# Designing a minibinder against a Uma2 family endonuclease

The target is a Uma2 family endonuclease from Bacteroidota, possibly a single domain of the full protein.

Target sequence: MGRELDKTFGKTKCKMYAAPFDVRLIDFKKSTDDNQITSVVLPDLCVVCDITKLDDKGCIGAPNLIIEIMAPGNSKREMTLKFDLYQENRVSEYWIVNQSDKAILVYVLKDDKYIGLKPFTEDCKIESPTFPKLKFAVKNIFKQ

The site takes in several β-strands and the neighboring loops and helices. A 91-residue minibinder meets it with helices and strands of its own.

Starting binder: MSEKFRRALARAYAERGFQVFFGSDSTGAANLYAKIAAKYGIKKVTKLKLSEKDGKIKVLATDENGEEVKVDFDSLDKDSQEQIKEILKNN

Here is the predicted structure of the unmutated complex.
Amino acid sequence: MGRELDKTFGKTKCKMYAAPFDVRLIDFKKSTDDNQITSVVLPDLCVVCDITKLDDKGCIGAPNLIIEIMAPGNSKREMTLKFDLYQENRVSEYWIVNQSDKAILVYVLKDDKYIGLKPFTEDCKIESPTFPKLKFAVKNIFKQ
Amino acid sequence: MSEKFRRALARAYAERGFQVFFGSDSTGAANLYAKIAAKYGIKKVTKLKLSEKDGKIKVLATDENGEEVKVDFDSLDKDSQEQIKEILKNN
């Protein structure tokens, strides 16, 4: 039997983590004469495909996907700061779930910059560019 | 509502062969966030920035409005101090 049974592409695993789950990132915007500035966030959900980034405390470095769920009253400034932090750390895909507007904003990293997709509203089926099998009707998360 | 979205997304991942994991408040930065919020009268801490300069540890907490609050590292309890030291050592 001379057939080579090498790697099967169907065994790639990514792990999803729900908060609380520590993500430790380098804050490039504020690094100066200090040693590296480390930002610690607890995203509502994240997906990590590189298991070498996982330790017993959480994730060191950028997850592939971060999902932040806005509560009523969350500030635009807070979300802008997180947008910049995740872009600088090269998080591949970033979702902002706006519960008030029942909409999902999706940002995908292209050439070190986030490109925003058209907002996904209740009449839409959301589909992750990074995880094409992750898709569902947006209205389903807002059903009673 | 956020819990409903979390469940929907976790279900979609599980149906696609992804594993979903949940963290523990007792072992992560969530406790540190809560202690700092209580000590400084902050409604919600959304990010901690940690660094070391000239042998001194600097801690900045970001509130839900995006405003930074300087946190006195020496005023934190022993467990919080050690947790911050571990984060800085492992980055």

All structures and effects described here come from computational prediction, not measurement. Each design is compared with the parent sequence, the best so far, and its edits are kept only if it improves on that parent. Edited residues always belong to the binder.

## The first helix and its adjoining loop

The first edit, Phe5→Leu, replaces a ring that rests against target Ile69, Val97 and Ile141. Predicted affinity increases, and Leu5 enters the parent sequence. It trades target Val97 for Gln99 and Phe142, suggesting that a smaller, branched hydrocarbon fits this patch better.

Next come Tyr13→Phe, Arg16→Phe and Gln19→Glu. Tyr13 sits among target Met16, Val47, Leu65, Ile67 and Leu134, while Arg16 and Gln19 hydrogen-bond to the target backbone at Lys135 and Met16, respectively. Predicted binding is about the same, so none is kept. The added contacts bring no clear gain: Phe13 reaches target Trp95 and Phe136, Phe16 lines the target's Lys133–Phe136 loop, and Glu19 pairs with target Lys15.

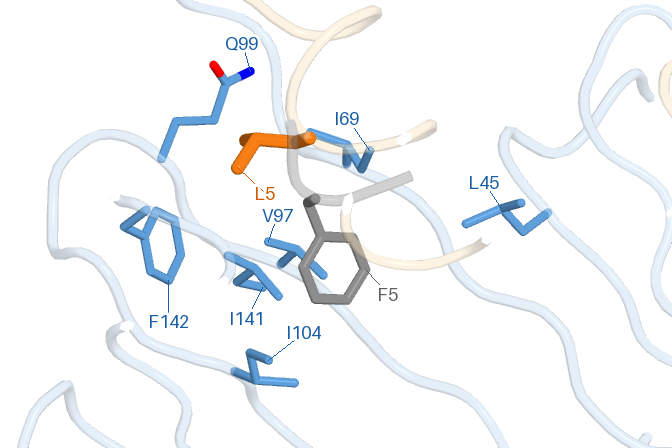
Phe5→Leu near target Ile69, Ile141 and Phe142, with the old side chain gray, the new one orange and target residues blue. Each close-up shows one of several predicted models, with close polar atoms joined by dashes; the description keeps to bonds found in a majority of the models.



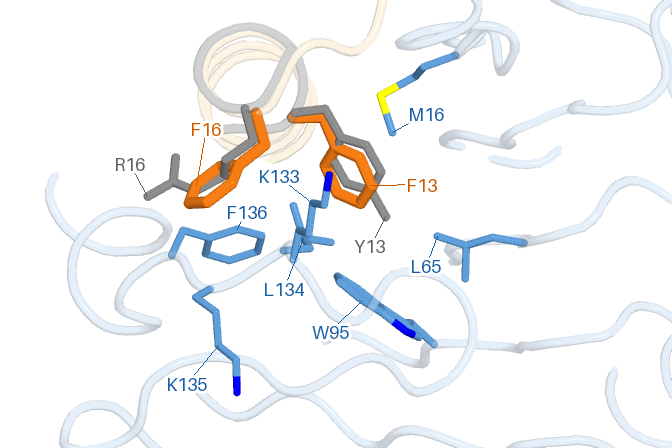
Tyr13→Phe and Arg16→Phe beside target Trp95, Leu134 and Phe136.

Phe18→Trp enlarges a loop residue touching target Phe131. With it come Leu48→Ile, whose backbone pairs with target Val40, and Glu52→Met, which grazes target Asp34 to Gln36. The set is computed to be unfavorable. Trp18 adds target Lys133 and Leu134, but binder Tyr13 loses target Leu65 and Ile67, so the larger ring may displace the helix.

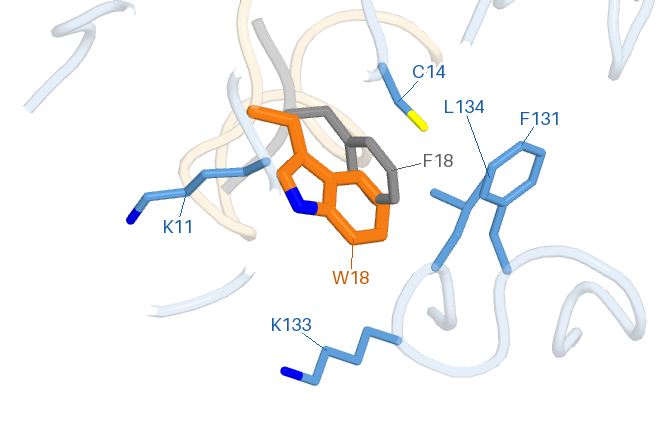
Phe18→Trp near target Phe131, Lys133 and Leu134.

Ala12→Lys alters the first helix at target Phe136, while Leu88→Phe and Asn91→Asp alter residues that respectively brush and hydrogen-bond to target Thr38. Predicted binding is much weaker. Phe88 meets target Gln36, Asp91 loses the hydrogen bond, and Lys12 brings a charge against target Phe136. Either of the last two changes could be costly.

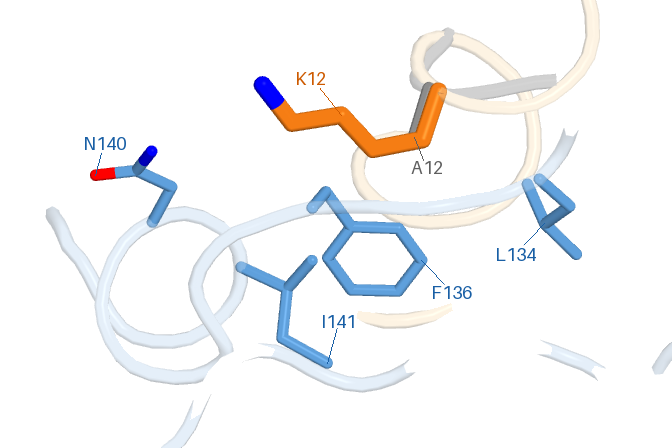
Ala12→Lys beside target Phe136 and Ile141.

## The strands and nearby helices

In the fourth strand, Glu67→Arg reverses a charge that forms a salt bridge with target Arg77. Predicted affinity is essentially unchanged. Arg67 hardly meets that residue, which suggests the bridge contributes little.

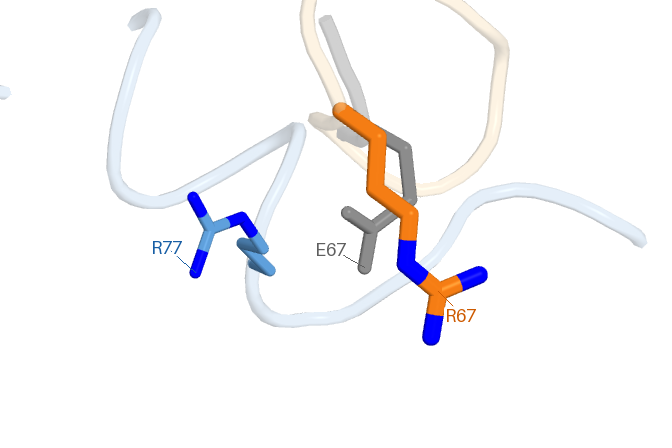
Glu67→Arg opposite target Arg77.

Phe21→Gln and Phe22→Gly remove first-strand rings covering target Lys15, Tyr17 and Ala18, and Asp25→Leu changes a loop residue with no steady partner. Together they are predicted to impair binding greatly. Leu25 finds target Tyr17, but binder residues 21 and 23 lose their backbone hydrogen bonds to target Ala18. Flexible glycine and reduced aromatic cover may loosen the strand pairing.

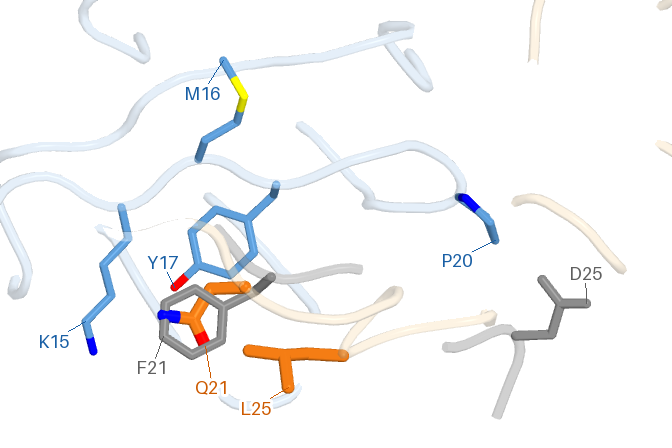
Phe21→Gln and Asp25→Leu along target Lys15, Tyr17 and Pro20.

Phe18→Tyr, Phe22→Tyr and Lys47→Tyr change residues lying against target Phe131, Ala18, and Ser39 with Val41, respectively. Predicted affinity decreases. Tyr47 exchanges target Ser39 for Leu81, and Tyr18 adds target Lys133. Binder Tyr13 again loses target Leu65 and Ile67, hinting that extra bulk at position 18 disturbs it.

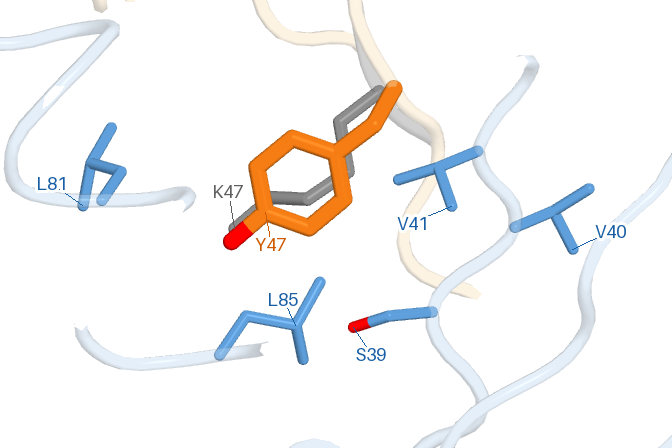
Lys47→Tyr near target Ser39, Val41 and Leu81.

Leu5→Glu changes the contact with target Ile69, Ile141 and Phe142. It comes with Val20→Ile, beside target Met16, and Leu50→Phe, backbone-paired with target Thr38. This design is computed to be strongly unfavorable. Glu5 hydrogen-bonds to target Gln99 and Phe50 reaches target Val40, but these gains probably cannot repay stripping water from a carboxylate in a hydrophobic patch.

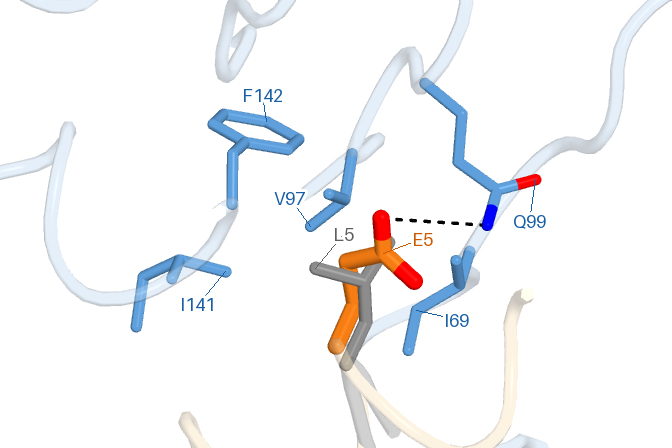
Leu5→Glu among target Ile69, Gln99, Ile141 and Phe142.

Ala30→Ser adds a hydroxyl where the second helix lightly meets target Pro20, Asp22 and Leu42. Predicted affinity decreases sharply. Ser30 lies against target Pro20, possibly leaving its hydroxyl unsatisfied, although the contacts do not explain so large an effect.

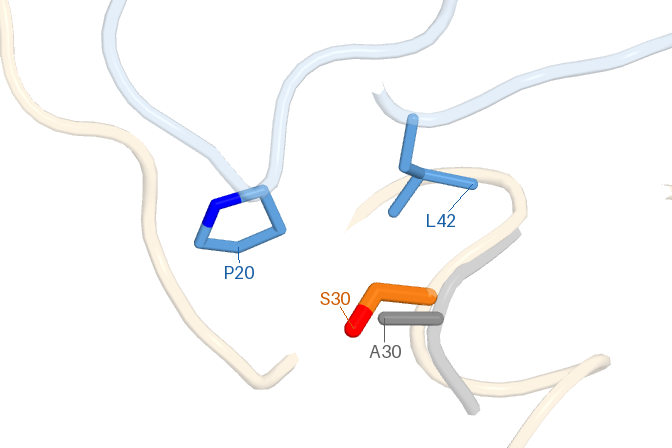
Ala30→Ser beside target Pro20 and Leu42.

## The helical faces and strand edges

Tyr13→Phe and Arg16→Phe return, now with Asp25→Glu. In the parent, Tyr13 occupies the pocket around target Val47, Arg16 bonds to the backbone of target Lys135, and Asp25 has no steady contact. Predicted binding is stronger, and all three edits are kept. Phe13 again adds target Trp95 and Phe136, Phe16 lines the adjacent loop, and Glu25 only grazes target Pro20. Broader hydrophobic contact plausibly helps, but the same pair gave no gain alongside Glu19, so it cannot take sole credit.

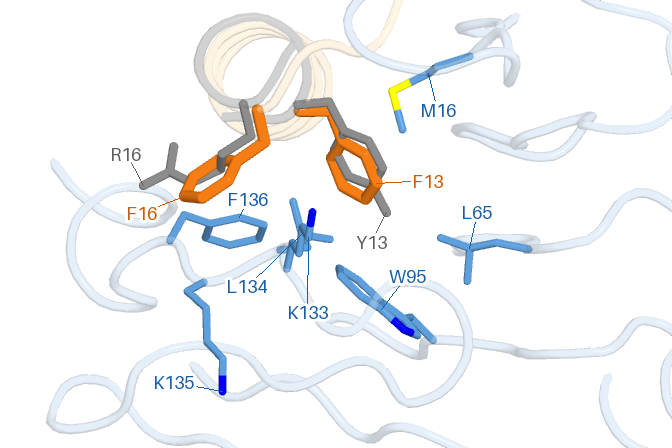
Tyr13→Phe and Arg16→Phe with target Met16, Trp95 and Lys133 to Phe136.

The next design combines Gln19→Glu, Tyr33→Phe and Lys47→Met. Gln19 pairs with target Met16, Tyr33 touches target Leu42 and hydrogen-bonds to the Val40 backbone, and Lys47 lies over target Ser39 and Val41. The edits are predicted to improve binding and join the parent sequence. Glu19 forms a salt bridge with target Lys15 despite nearby Asp6, Phe33 rests on target Val40 and Leu42, and Met47 reaches target Lys82 and Leu85. Better nonpolar packing may contribute, though no edit is isolated.

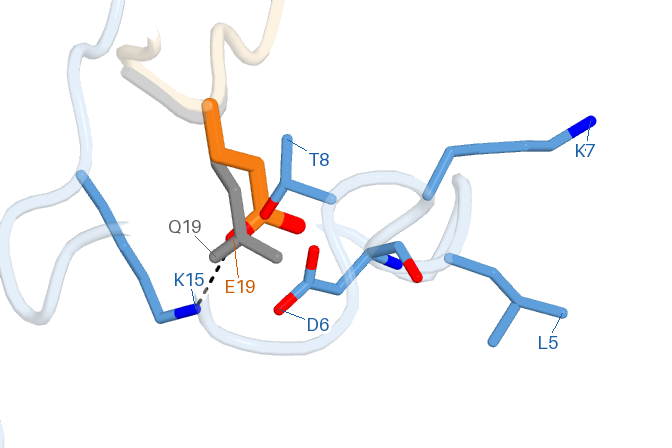
Gln19→Glu near target Asp6 and Lys15.

Arg6→Tyr replaces a residue that salt-bridges target Asp44 and touches Leu45 and Ile69. Alongside are Ala30→Ile, at target Pro20, and Leu50→Ser, paired with target Thr38. Predicted binding weakens. Ile30 adds target Leu42, but Tyr6 retains only target Leu45, so the lost salt bridge is one plausible cause.

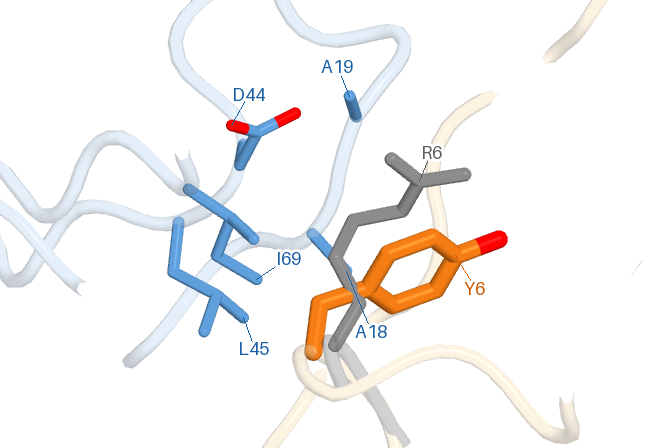
Arg6→Tyr beside target Asp44, Leu45 and Ile69.

Leu9→Tyr and Ala12→Tyr enlarge helix residues facing target Phe136, while Phe21→Met replaces the ring over target Lys15 and Tyr17. The combination is computed to be unfavorable. Both tyrosines reach target Gln144, and Met21 loses target Lys15. Binder Leu5, Arg6 and Ala8 also give up contacts, as though the added bulk unseats the helix.

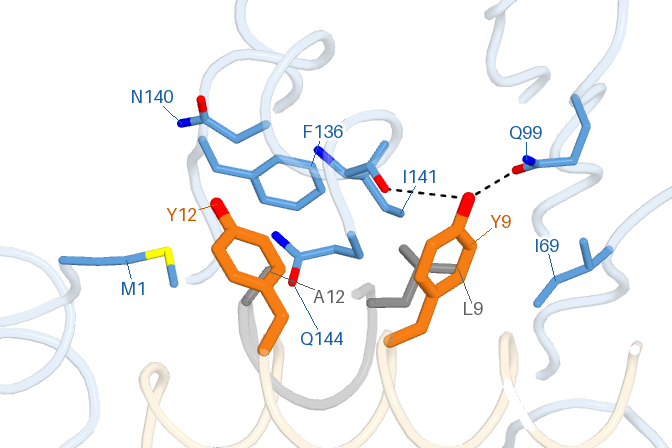
Leu9→Tyr and Ala12→Tyr near target Phe136, Ile141 and Gln144.

## The first strand and an outer loop

Val20→Leu lengthens a side chain resting on target Met16. Predicted affinity holds steady. Leu20 adds target Tyr17 and Ala18, but binder Gly23 loses its backbone bond to the latter, perhaps canceling the gain.

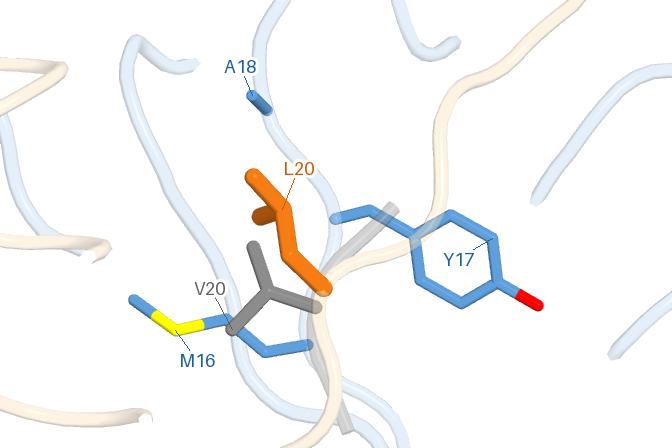
Val20→Leu along target Met16, Tyr17 and Ala18.

Asn65→His changes a loop residue whose backbone hydrogen-bonds to target Ser75. The edit is computed to be neutral. The bond persists, presumably because it does not depend on this side chain.

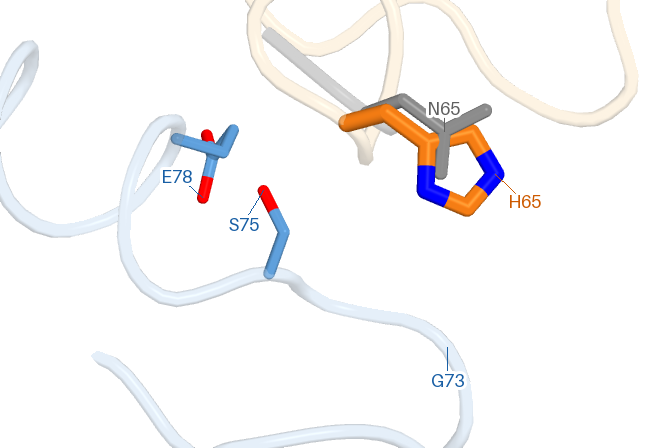
Asn65→His near target Gly73, Ser75 and Glu78.

Ala12→Phe, Phe21→Tyr and Phe22→Met alter contacts with target Phe136, Lys15 with Tyr17, and Ala18, respectively. Predicted binding changes little. Those contacts survive, and Phe12 adds target Asn140 and Ile141. Position 12 thus appears able to hold a ring, at least in this combination.

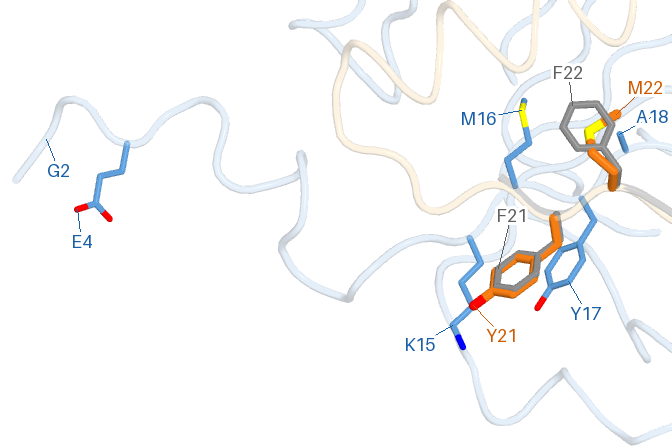
Phe21→Tyr and Phe22→Met along target Lys15 to Ala18.

## The hydrophobic pocket and its rim

Phe13→Gln replaces the ring in the pocket around target Val47 and Trp95. It comes with Phe21→Leu, over target Lys15 and Tyr17, and Glu25→Val, which lacks a steady partner. Predicted affinity decreases, and the binder shifts position. Gln13 makes no lasting contact, Leu21 pairs with target Cys14 and Met16, and Val25 meets target Phe21 and Lys57. Losing the hydrophobic anchor may let the strand slip.

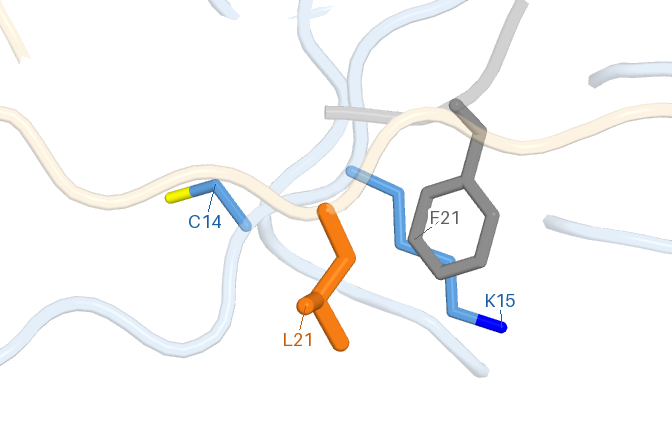
Phe21→Leu near target Cys14 and Lys15, with the old binder overlaid on the new pose.

Phe16→Tyr adds a hydroxyl to the ring along target Lys133 to Phe136. There is no clear change in predicted binding. Tyr16 keeps those contacts and hydrogen-bonds to the backbone of target Lys135, perhaps merely replacing a bond to water.

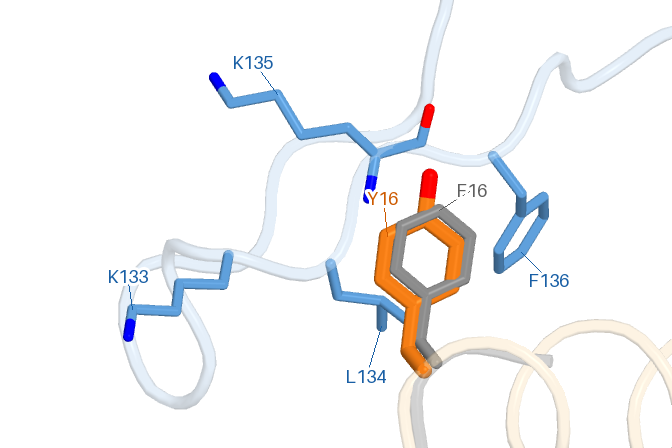
Phe16→Tyr against target Lys133 to Phe136.

Phe13→Ile shrinks the residue touching target Met16, Val47, Leu65, Ile67, Trp95, Leu134 and Phe136. This is predicted to impair binding. Ile13 retains only target Met16 and Leu134, suggesting that the pocket needs reach as well as hydrophobicity.

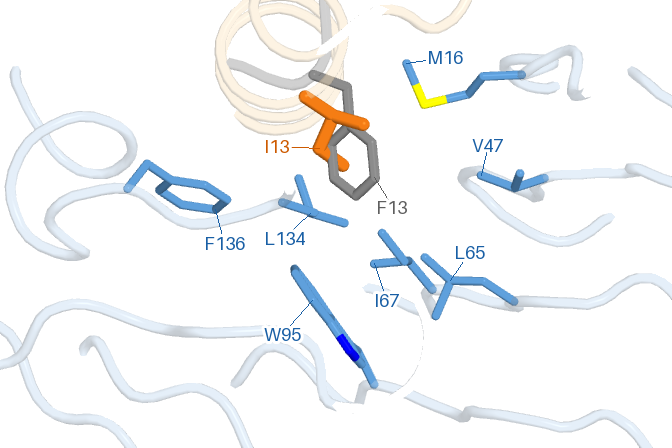
Phe13→Ile among target Met16, Val47, Trp95 and Leu134.

## The whole interface

The best design carries Phe5→Leu, Tyr13→Phe, Arg16→Phe, Gln19→Glu, Asp25→Glu, Tyr33→Phe and Lys47→Met. Its predicted binding is far stronger than the starting binder's, and its interface is modelled with confidence.

Final binder: MSEKLRRALARAFAEFGFEVFFGSESTGAANLFAKIAAKYGIKKVTMLKLSEKDGKIKVLATDENGEEVKVDFDSLDKDSQEQIKEILKNN

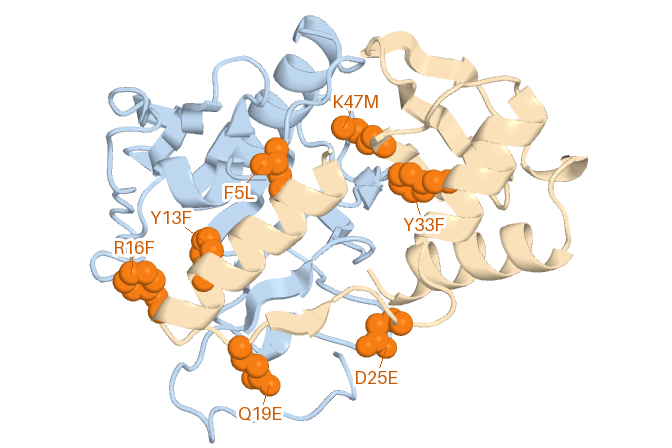
The final complex, with the target pale blue, the binder pale orange and side chains that differ from the start as orange spheres.

The predictions favor a binder whose first helix presents a fitted hydrophobic face, with leucine at 5 and an aromatic ring reaching into the pocket from 13. Grouped edits also support keeping Arg6, Leu9 and Phe18, and either phenylalanine or tyrosine serves at 16. The binder's strands should preserve their backbone pairing with target Met16, Ala18, Thr38 and Val40, preferably with a ring at binder position 21. Binder Glu19, Phe33 and Met47 are favored as a set, and alanine remains the choice at 30.

The predictions disfavor serine at 30 and isoleucine at 13. Less certainly, because the edits came in groups, they also disfavor charge at 5 or 12, extra bulk at 9 or 18, and glycine at 22.